Engineer: The starting design is an antibody Fv against a bacterial transcriptional regulator.

Starting design: VH: QVQLQESGPGLVKPSETLSLTCTVSGFSVSNYSWHWVRQAPGKGLEWLGVIFYKGKTYYNTPFTSRLTISVDTSKNQFSLKLSSVTAADTAVYYCARIGHGGFGHWGQGTLVTVSS VL: EIVLTQSPDFQSVTPKEKVTITCRASQSVGRGLHWYQQKPDQSPKLLIKHISTLLSGIPSRFSGSGSGTDFTLTINSLEAEDAATYYCQQTSSFTGTFGQGTKLEIK

Target: MPEITRFYGIVIKMYFGDHLPPHFHAIYGEYVGMFNINTLEMIEGDLPKRAREMIIEWASKYQNELLDIWESQKFIRLPGLE

Structure prediction before any mutation:
Amino acid sequence: MPEITRFYGIVIKMYFGDHLPPHFHAIYGEYVGMFNINTLEMIEGDLPKRAREMIIEWASKYQNELLDIWESQKFIRLPGLE
Amino acid sequence: QVQLQESGPGLVKPSETLSLTCTVSGFSVSNYSWHWVRQAPGKGLEWLGVIFYKGKTYYNTPFTSRLTISVDTSKNQFSLKLSSVTAADTAVYYCARIGHGGFGHWGQGTLVTVSS
Amino acid sequence: EIVLTQSPDFQSVTPKEKVTITCRASQSVGRGLHWYQQKPDQSPKLLIKHISTLLSGIPSRFSGSGSGTDFTLTINSLEAEDAATYYCQQTSSFTGTFGQGTKLEIK
């Protein structure tokens, strides 16, 4: 599972050619969440509130790029959250 | 470059099972998700269901008891079976794959008529 | 279950007019809203992905807008070749469901 980016102890990963909706996984220590790229909502899992807020902030900045990666199946690293 | 082609009988009797196959070329069915959509004469597009990587399926609510979608990786095909058909199941049936965010790849469609 | 409702079902239009078709989702679909054109005896053709992004080769007279649950397809100056049925589709759930369609005919 390719790593797209990491920031503040959070690791963002994406599976290629997977089911709808377009999604990514966020890993923070022992916590794992799956996020809908179209809506930016967490679909499955559990994450501390502050980690979820940072993930959503990051994903909203890169939503178009995340959709492009999902659709093209081309691995590309993205910048982290600053 | 990805091509989809539907095949199967064009005529099915009421109460029997409608069976169609989609042959995929230029891409592996073991990747992505594969969809069936139909269109009754003069009507709109109706999404039927999907089969995902490793065989997981999701069906549109009205079809959950009658619809089976399956994949045959050795033949690079996926298939549809719709049981207990009636005249209301007469339609053009399309297979489709995700591309460009929506369904960017469609077969030509095949008309299936349900008649005595 | 996400239901998409289009309006109008049918519209008779004059060339060079601006045409607006709407799509309402029963719940938010975010960016997962797409538009298709279908001419008689043809497979559907994807026009616009993710609300507003035109696919390559689609004339600039087509545009999409909206957010959340309310979306619009606009044809800025209708041409005769645009007579077709138009569908919205959502891909923000495990399903890929369509609106009921809007048929445009030339007067």
């Amino acid at each position: 599972m390719p790593e797209i980016t990491r920031f503040y102890g959070i690791v963002i990963k994406m599976y290629f050619g997977d089911h709808l909706p377009p999604h990514f996984h966020a890993i923070y220590g022992e916590y794992v969440g799956m996020f809908n790229i179209n809506t930016l909502e967490m679909i499955e899992g559990d994450l501390p509130k502050r980690a979820r807020e940072m993930i959503i902030e990051w994903a909203s900045k890169y939503q178009n790029e995340l959709l492009d990666i999902w659709e093209s199946q081309k691995f590309i690293r993205l910048p982290g959250l600053e | 470059q990805v091509q989809l082609q539907e095949s199967g009988p064009g005529l099915v009797k009421p109460s029997e099972t409608l069976s169609l196959t989609c042959t995929v070329s230029g891409f592996s069915v073991s990747n992505y998700s594969w969809h069936w959509v139909r269109q009754a004469p003069g009507k709109g597009l109706e999404w039927l269901g999907v089969i995902f990587y490793k065989g997981k399926t999701y069906y549109n609510t009205p079809f959950t008891s009658r619809l089976t979608i399956s994949v045959d990786t050795s033949k690079n095909q996926f298939s549809l079976k719709l049981s207990s058909v009636t005249a209301a199941d007469t339609a053009v049936y399309y297979c489709a794959r995700i591309g460009h965010g929506g369904f960017g790849h469609w077969g030509q469609g095949t008309l299936v008529t349900v008649s005595s | 279950e996400i239901v998409l409702t289009q309006s109008p079902d049918f519209q008779s239009v004059t060339p060079k007019e601006k045409v607006t078709i709407t799509c309402r989702a029963s719940q938010s679909v975010g960016r997962g809203l797409h538009w298709y054109q279908q001419k008689p005896d043809q497979s559907p053709k994807l026009l616009i992905k993710h609300i507003s992004t035109l696919l390559s080769g689609i004339p600039s007279r087509f545009s999409g807008s909206g957010s959340g649950t309310d979306f619009t397809l606009t044809i800025n100056s209708l041409e005769a070749e645009d007579a077709a049925t138009y569908y919205c589709q959502q891909t923000s759930s495990f399903t890929g469901t369509f609106g009921q369609g809007t048929k445009l005919e030339i007067k």

How does the antibody sit?

Analyst: All structures and binding changes here are computed rather than measured, reflecting how a structure prediction model rates each interface. Numbering is sequential along each chain. Antibody residues are marked heavy or light, and the rest are the target's.

Heavy Phe52 and light Phe94 lie against target His19, while heavy Ile98 and light Thr91 meet Leu20. Light Arg31, light Thr91 and light Ser92 hydrogen-bond to Asn38. Target Glu71 makes a salt bridge with light Lys49 and hydrogen bonds with light His50 and the backbone of heavy Gly101. Heavy Tyr32 rests on Gln73.

Engineer: What does heavy Tyr53Arg do? That CDR-H2 tyrosine has no consistent contact with the target.

Analyst: The mutant ranks higher and becomes the incumbent. The arginine hydrogen-bonds to the backbone of Phe16, probably because its long, flexible side chain can bring a donor to a carbonyl the tyrosine misses.

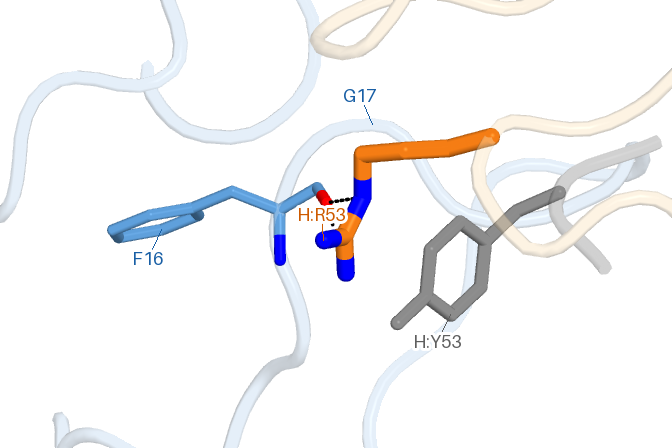
Heavy Tyr53Arg near Phe16 and Gly17, with the old side chain gray, the new one orange and target residues blue. Here and below, any dashes link polar atoms that lie close in one sampled model; the text follows the consensus of the predictions, so the two can differ.

Engineer: And light His50Lys with light Ser93Ile? The CDR-L2 histidine lies on Leu67 and bonds to Glu71, and the CDR-L3 serine grazes Leu20 and Pro21.

Analyst: The calculation strongly disfavors the pair and gives no reliable pose. Lysine could complement Glu71's charge but may not replace the ring's fit. The bulkier isoleucine could also be responsible.

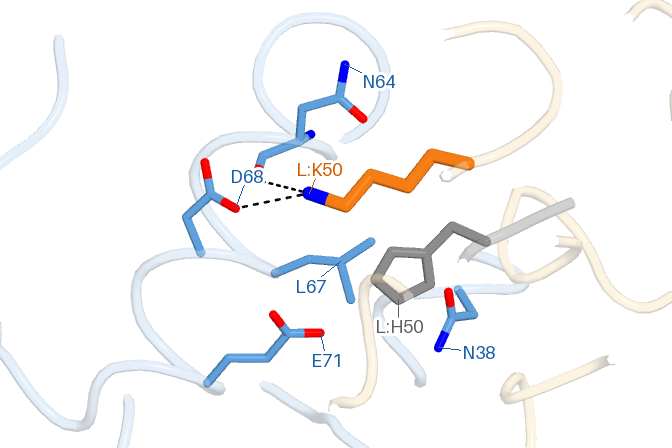
Light His50Lys with target Leu67, Asp68 and Glu71.

Engineer: Suppose that change is light His50Leu, alongside light Val29Ser in CDR-L1, where valine brushes Asn38 and Thr39.

Analyst: This ranks far lower than the incumbent, and its placement is uncertain. Leucine's side chain cannot hydrogen-bond to Glu71, and losing the valine may loosen its loop. Either could explain the drop.

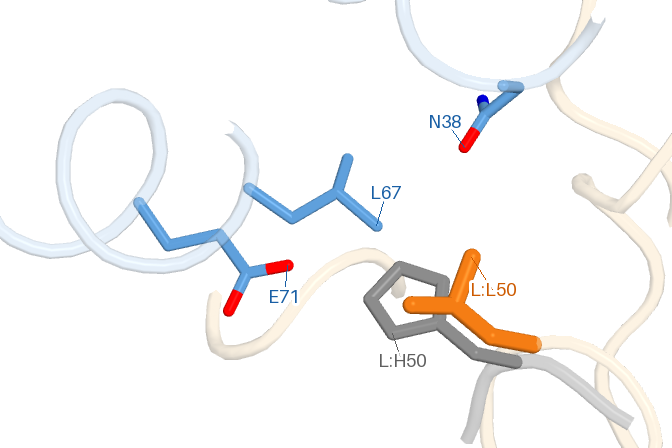
Light His50Leu overlaid on the incumbent's pose, with target Asn38, Leu67 and Glu71.

Engineer: What about light Gly30Ala and light Gly96Val? The first glycine skims Asn38 and Thr39, and the second, in CDR-L3, skims Leu20.

Analyst: Together they are predicted to be highly deleterious, leaving no dependable structure. Glycine permits tight spacing and unusual backbone angles, so either added side chain might distort a loop.

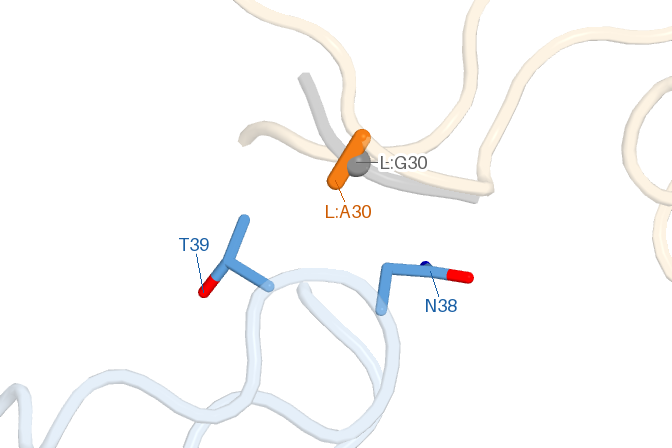
Light Gly30Ala beside target Asn38 and Thr39.

Engineer: Take light Gly30Ser at that same spot, with heavy Ser33Thr. The original CDR-H1 serine lightly contacts Gly17 and Asp18.

Analyst: The modelled interface deteriorates sharply, and the new contacts cannot be trusted. Both changes add bulk close to the target, so crowding is plausible at either site.

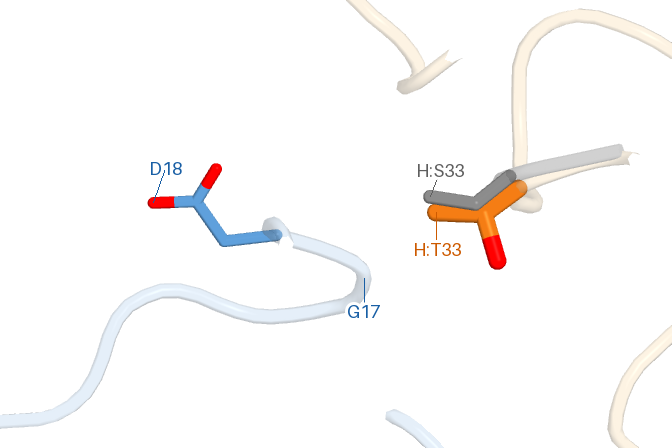
Heavy Ser33Thr overlaid on the incumbent's pose, with target Gly17 and Asp18.

Engineer: How do heavy Arg53Lys and light Thr95Ser fare? The arginine bonds to Phe16's backbone, and the CDR-L3 threonine just reaches Leu20.

Analyst: They are predicted to be neutral, so the incumbent stays. The serine still grazes Leu20, while lysine loses the bond and only brushes Phe16, Gly17, Asp18 and Gln73. A long, positive side chain may matter more here than that particular bond.

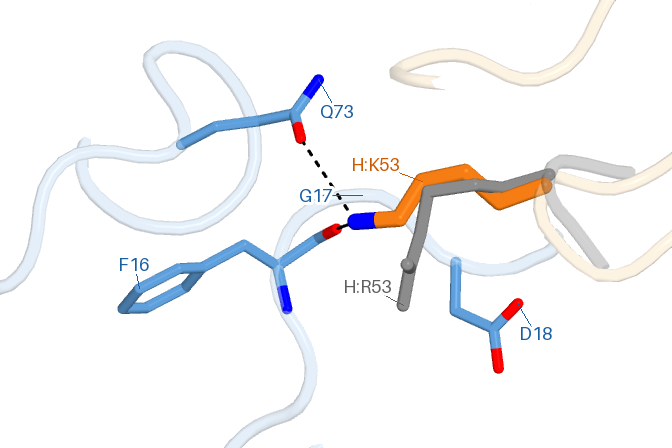
Heavy Arg53Lys among target Phe16, Gly17, Asp18 and Gln73.

Engineer: What if heavy Tyr32Asn replaces the CDR-H1 ring on Gln73, together with light Gly30Ala beside Asn38 and Thr39?

Analyst: That is computed to be very unfavorable, with no settled pose. Asparagine offers less packing surface, but every mutant so far that replaces light Gly30 also falls steeply, so the cause is ambiguous.

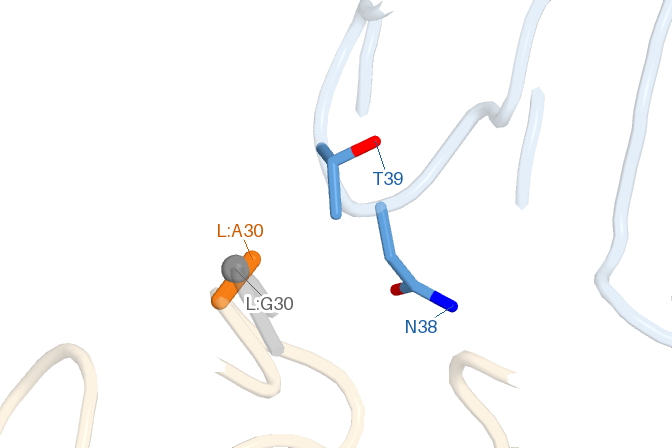
Light Gly30Ala with target Asn38 and Thr39.

Engineer: Consider light Ser92Thr, where serine bonds to Asn36 and Asn38, plus light Gly96Val at the edge of Leu20.

Analyst: The mutant ranks far lower and cannot be placed reliably. Both new side chains branch close to the backbone, which may be hard to accommodate where CDR-L3 meets the target.

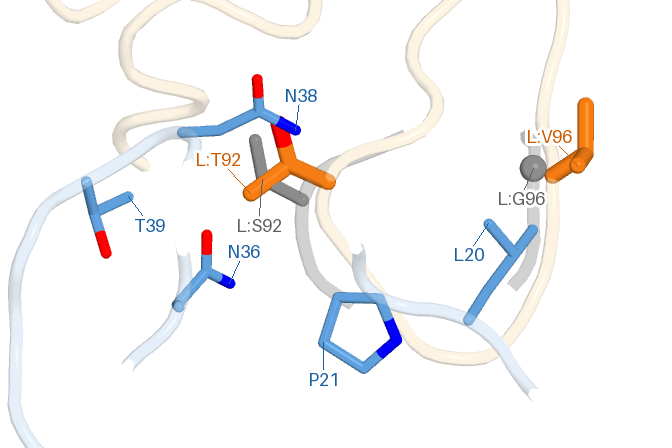
Light Ser92Thr and light Gly96Val with target Leu20, Pro21, Asn36 and Asn38.

Engineer: What does heavy Tyr32Asp do alone, at the contact with Gln73?

Analyst: It is strongly disfavored by the calculation, and this time a single change is responsible. No trustworthy pose emerges, but the likely cost is losing a broad ring against Gln73, introducing a negative charge, or both.

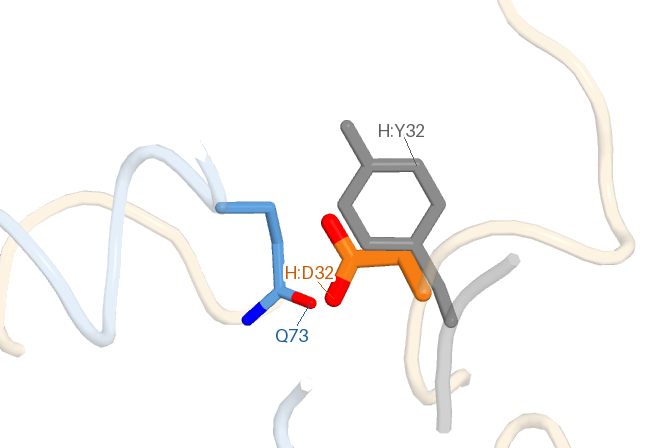
Heavy Tyr32Asp beside target Gln73.

Engineer: And light Thr91Ala alone? This CDR-L3 threonine sits against Leu20 and bonds to Asn38 through its backbone.

Analyst: The modelled interface deteriorates badly, leaving the pose unclear. Alanine could still make a backbone bond, which suggests that threonine's side chain matters, either by covering Leu20 or by shaping the loop.

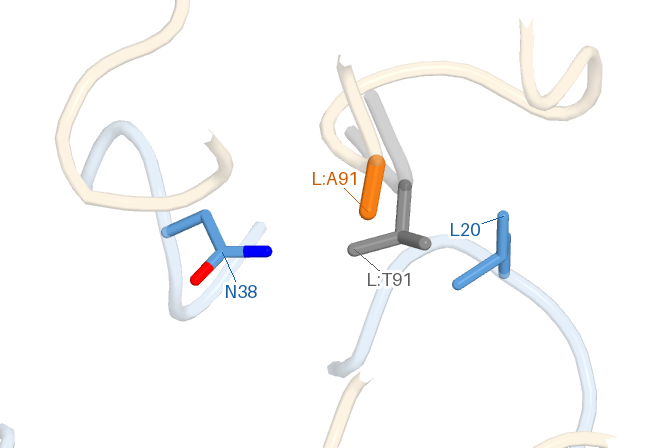
Light Thr91Ala with target Leu20 and Asn38.

Engineer: How about heavy Phe52Asp in CDR-H2 with light Phe94Tyr in CDR-L3? Both rings lie against His19, and the light one also meets Pro21.

Analyst: This ranks far higher, and both changes enter the incumbent. The tyrosine stays on His19 and hydrogen-bonds to Glu44. The aspartate nestles against Asp18 and His19, despite sharing Asp18's charge. Elsewhere, heavy His35 now meets Leu20, and heavy Arg53 rests on Phe16 and makes a backbone-to-backbone bond with Gly17.

The added hydroxyl plausibly suits Glu44, and a smaller residue at heavy 52 may let the target loop settle closer. Neither change can take the credit alone.

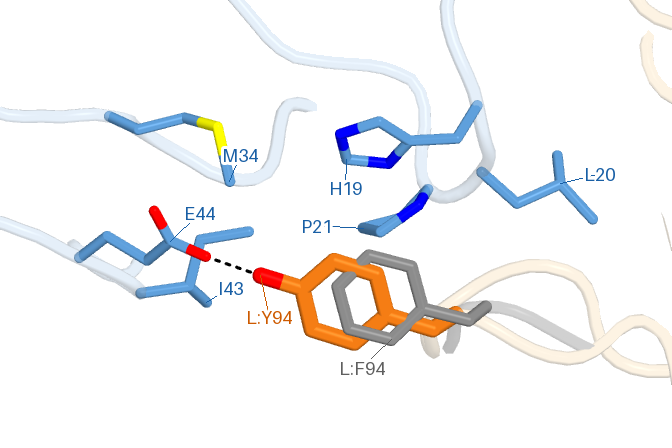
Light Phe94Tyr with target His19, Pro21, Met34 and Glu44.

Engineer: From there, what about heavy Asn31Ser and heavy His100Lys? The CDR-H1 asparagine's backbone bonds to Gln73, and the CDR-H3 histidine grazes Glu71.

Analyst: The ranking is about level, and neither is kept. Serine only brushes Gly17 and Gln73, while lysine remains marginal to Glu71, forming no salt bridge. Simply placing an opposite charge nearby seems insufficient.

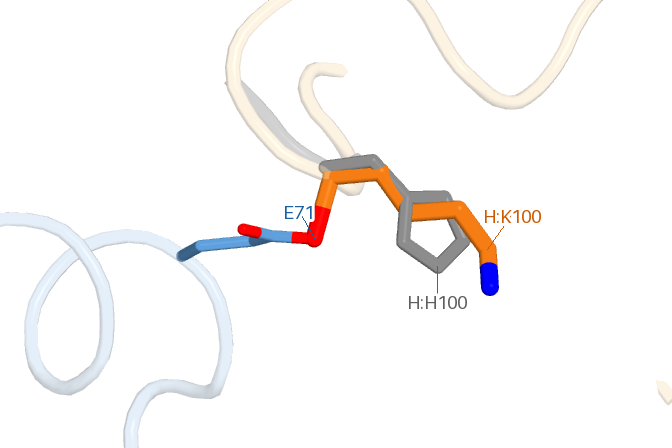
Heavy His100Lys beside target Glu71.

Engineer: Take heavy His35Tyr with light Ser92Asn. The CDR-H1 histidine touches Leu20, and the serine bonds to Asn36 and Asn38.

Analyst: The pair is predicted to be strongly deleterious. Tyrosine keeps the Leu20 contact and bonds to its backbone, while asparagine bonds to Asn36 but not Asn38. Heavy Ser33 gains bonds to the backbones of Gly17 and His19, but heavy Asn31 loses its bond to Gln73, heavy Asp52 its packing against Asp18, and heavy Arg53 its bond to Gly17. The larger ring may shift the target loop, and the new bonds apparently do not repay the losses.

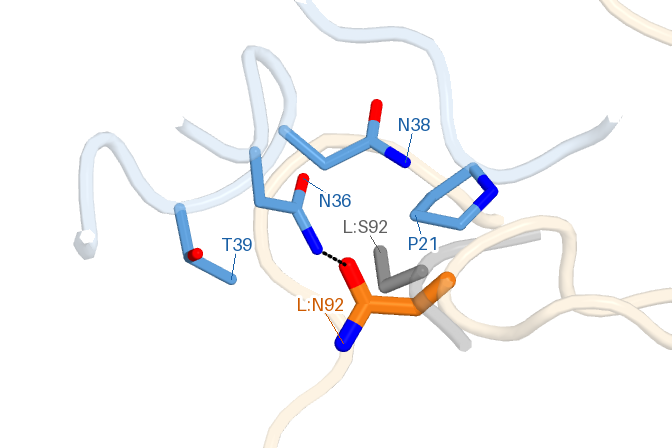
Light Ser92Asn with target Pro21, Asn36, Asn38 and Thr39.

Engineer: What happens with heavy Asp52Glu and light Val29Trp? The aspartate adjoins Asp18 and His19, and the valine skims Asn38 and Thr39.

Analyst: They are computed to be very unfavorable, with no reliable placement. Glutamate might push its charge too close to Asp18, or tryptophan might overfill the valine's space.

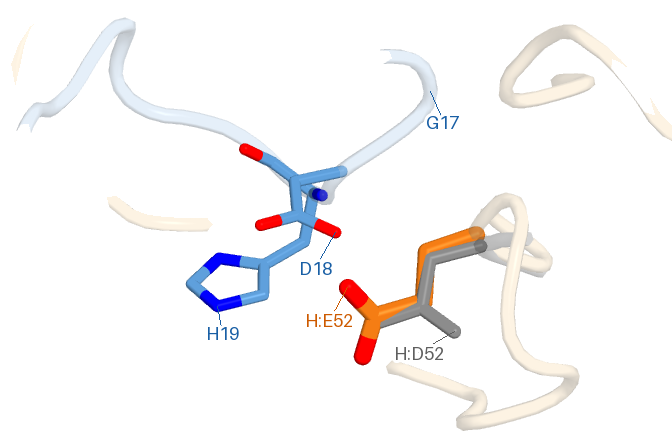
Heavy Asp52Glu overlaid on the incumbent's pose, with target Gly17, Asp18 and His19.

Engineer: And heavy Asn31Arg with light Gly96Ser? The asparagine has its backbone bond to Gln73, and the glycine just reaches Leu20.

Analyst: The calculation favors this mutant, making it the incumbent. Arginine keeps the backbone bond and serine still only grazes Leu20, so these contacts do not explain the gain.

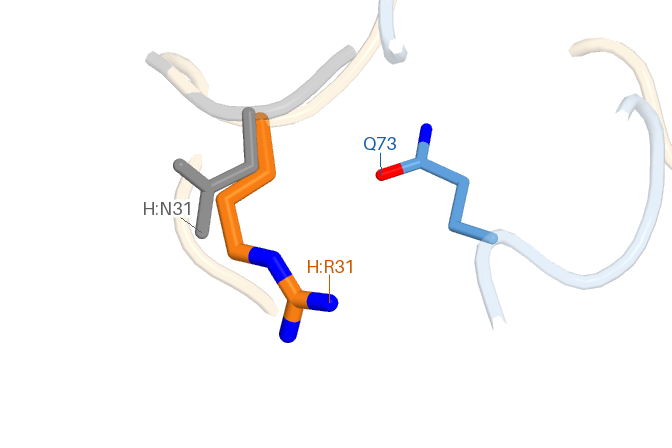
Heavy Asn31Arg beside target Gln73.

Engineer: Consider light Ile51Ala and light Ser92Ala. The CDR-L2 isoleucine has no lasting target contact, whereas the serine bonds to Asn36 and Asn38.

Analyst: The mutant ranks far lower. Light Ala92 keeps the backbone bond to Asn36 but loses the bond to Asn38, and heavy Arg31 loses its bond to Gln73. The missing hydroxyl is the likelier cause, although light Ala51, still out of contact, could alter its loop.

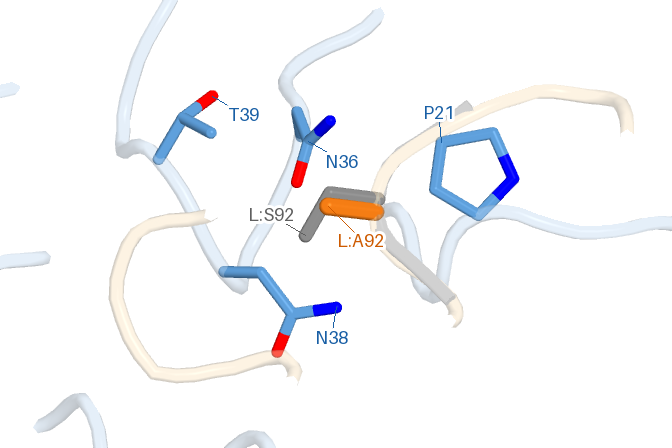
Light Ser92Ala near target Asn36 and Asn38.

Engineer: What about heavy Gly101Ser, where the CDR-H3 backbone bonds to Glu71, with light Val29Phe at the fringe of Asn38 and Thr39?

Analyst: The calculation heavily disfavors them and leaves the pose unresolved. A side chain at heavy 101 could disturb the backbone's approach to Glu71, and phenylalanine could crowd CDR-L1.

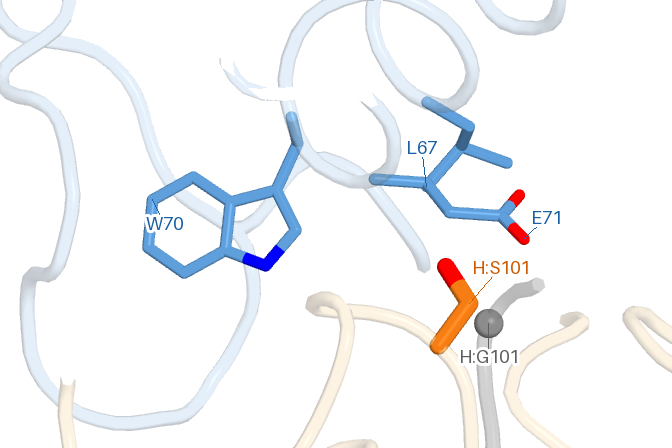
Heavy Gly101Ser with target Leu67, Trp70 and Glu71.

Engineer: How do heavy Arg31Tyr and light Arg31His fare? The heavy arginine's backbone bonds to Gln73. The light one, in CDR-L1, lies along Gln63 and Leu67, bonds to Asn64 and pairs backbones with Asn38.

Analyst: The modelled interface deteriorates greatly. Tyrosine merely brushes Gly17 and Gln73. Histidine keeps the Asn38 backbone bond and both touches and bonds to Gln63, but loses Asn64 and Leu67. It probably lacks arginine's reach, though either change may contribute.

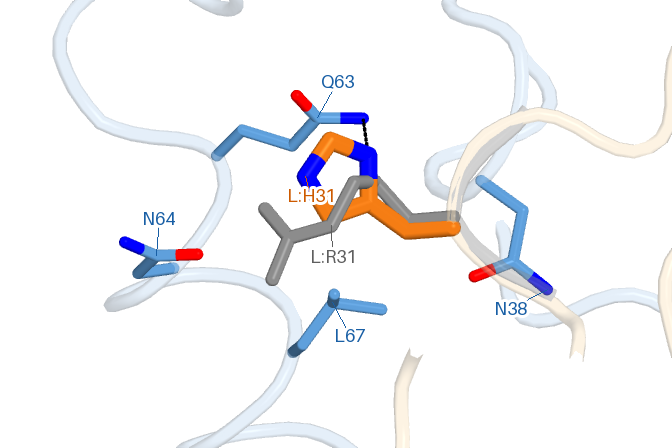
Light Arg31His among target Asn38, Gln63, Asn64 and Leu67.

Engineer: Which design ranks highest overall?

Analyst: The incumbent carrying heavy Asn31Arg, heavy Phe52Asp, heavy Tyr53Arg, light Phe94Tyr and light Gly96Ser. It ranks far above the start and its interface is confidently predicted, though whether it really binds is unknown.

Its sequence: VH: QVQLQESGPGLVKPSETLSLTCTVSGFSVSRYSWHWVRQAPGKGLEWLGVIDRKGKTYYNTPFTSRLTISVDTSKNQFSLKLSSVTAADTAVYYCARIGHGGFGHWGQGTLVTVSS VL: EIVLTQSPDFQSVTPKEKVTITCRASQSVGRGLHWYQQKPDQSPKLLIKHISTLLSGIPSRFSGSGSGTDFTLTINSLEAEDAATYYCQQTSSYTSTFGQGTKLEIK

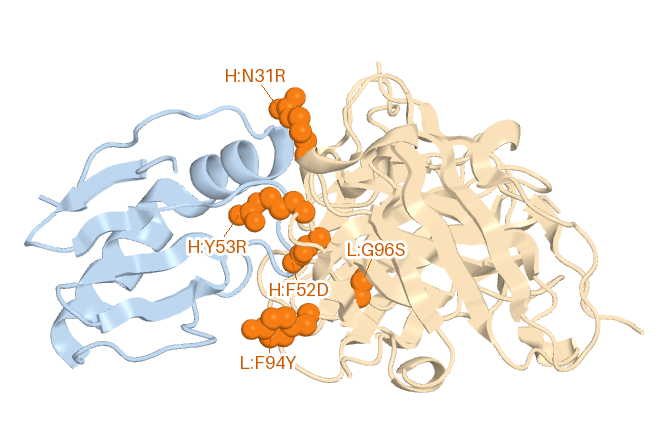
The whole final complex, with the target pale blue, the antibody pale orange and side chains that differ from the start as orange spheres.

Engineer: So what does this target want from a binder?

Analyst: Along the target loop from Phe16 to Pro21, the predictions favor a long, positive residue at heavy 53, and a short aspartate at heavy 52 paired with light Tyr94, which covers His19 and Met34 and bonds to Glu44. Heavy His35, heavy Ile98 and light Thr91 surround Leu20.

At Asn36 and Asn38, they favor the small, hydroxyl-bearing light Ser92, with light Arg31 extending to Asn64 and Leu67. Glu71 is met by positive light Lys49, the polar ring of light His50 and the backbone of heavy Gly101. At Gln73, the ring of heavy Tyr32 is preferred, and neighboring heavy Arg31 is favored jointly with light Ser96.

The clearest changes to avoid are heavy Tyr32Asp and light Thr91Ala, each predicted to be deleterious alone. Evidence from pairs is less certain, but argues against replacing light Val29, light Gly30, light His50 or light Ser92, placing valine at light 96, or adding bulk at heavy 33, 35, 52 or 101.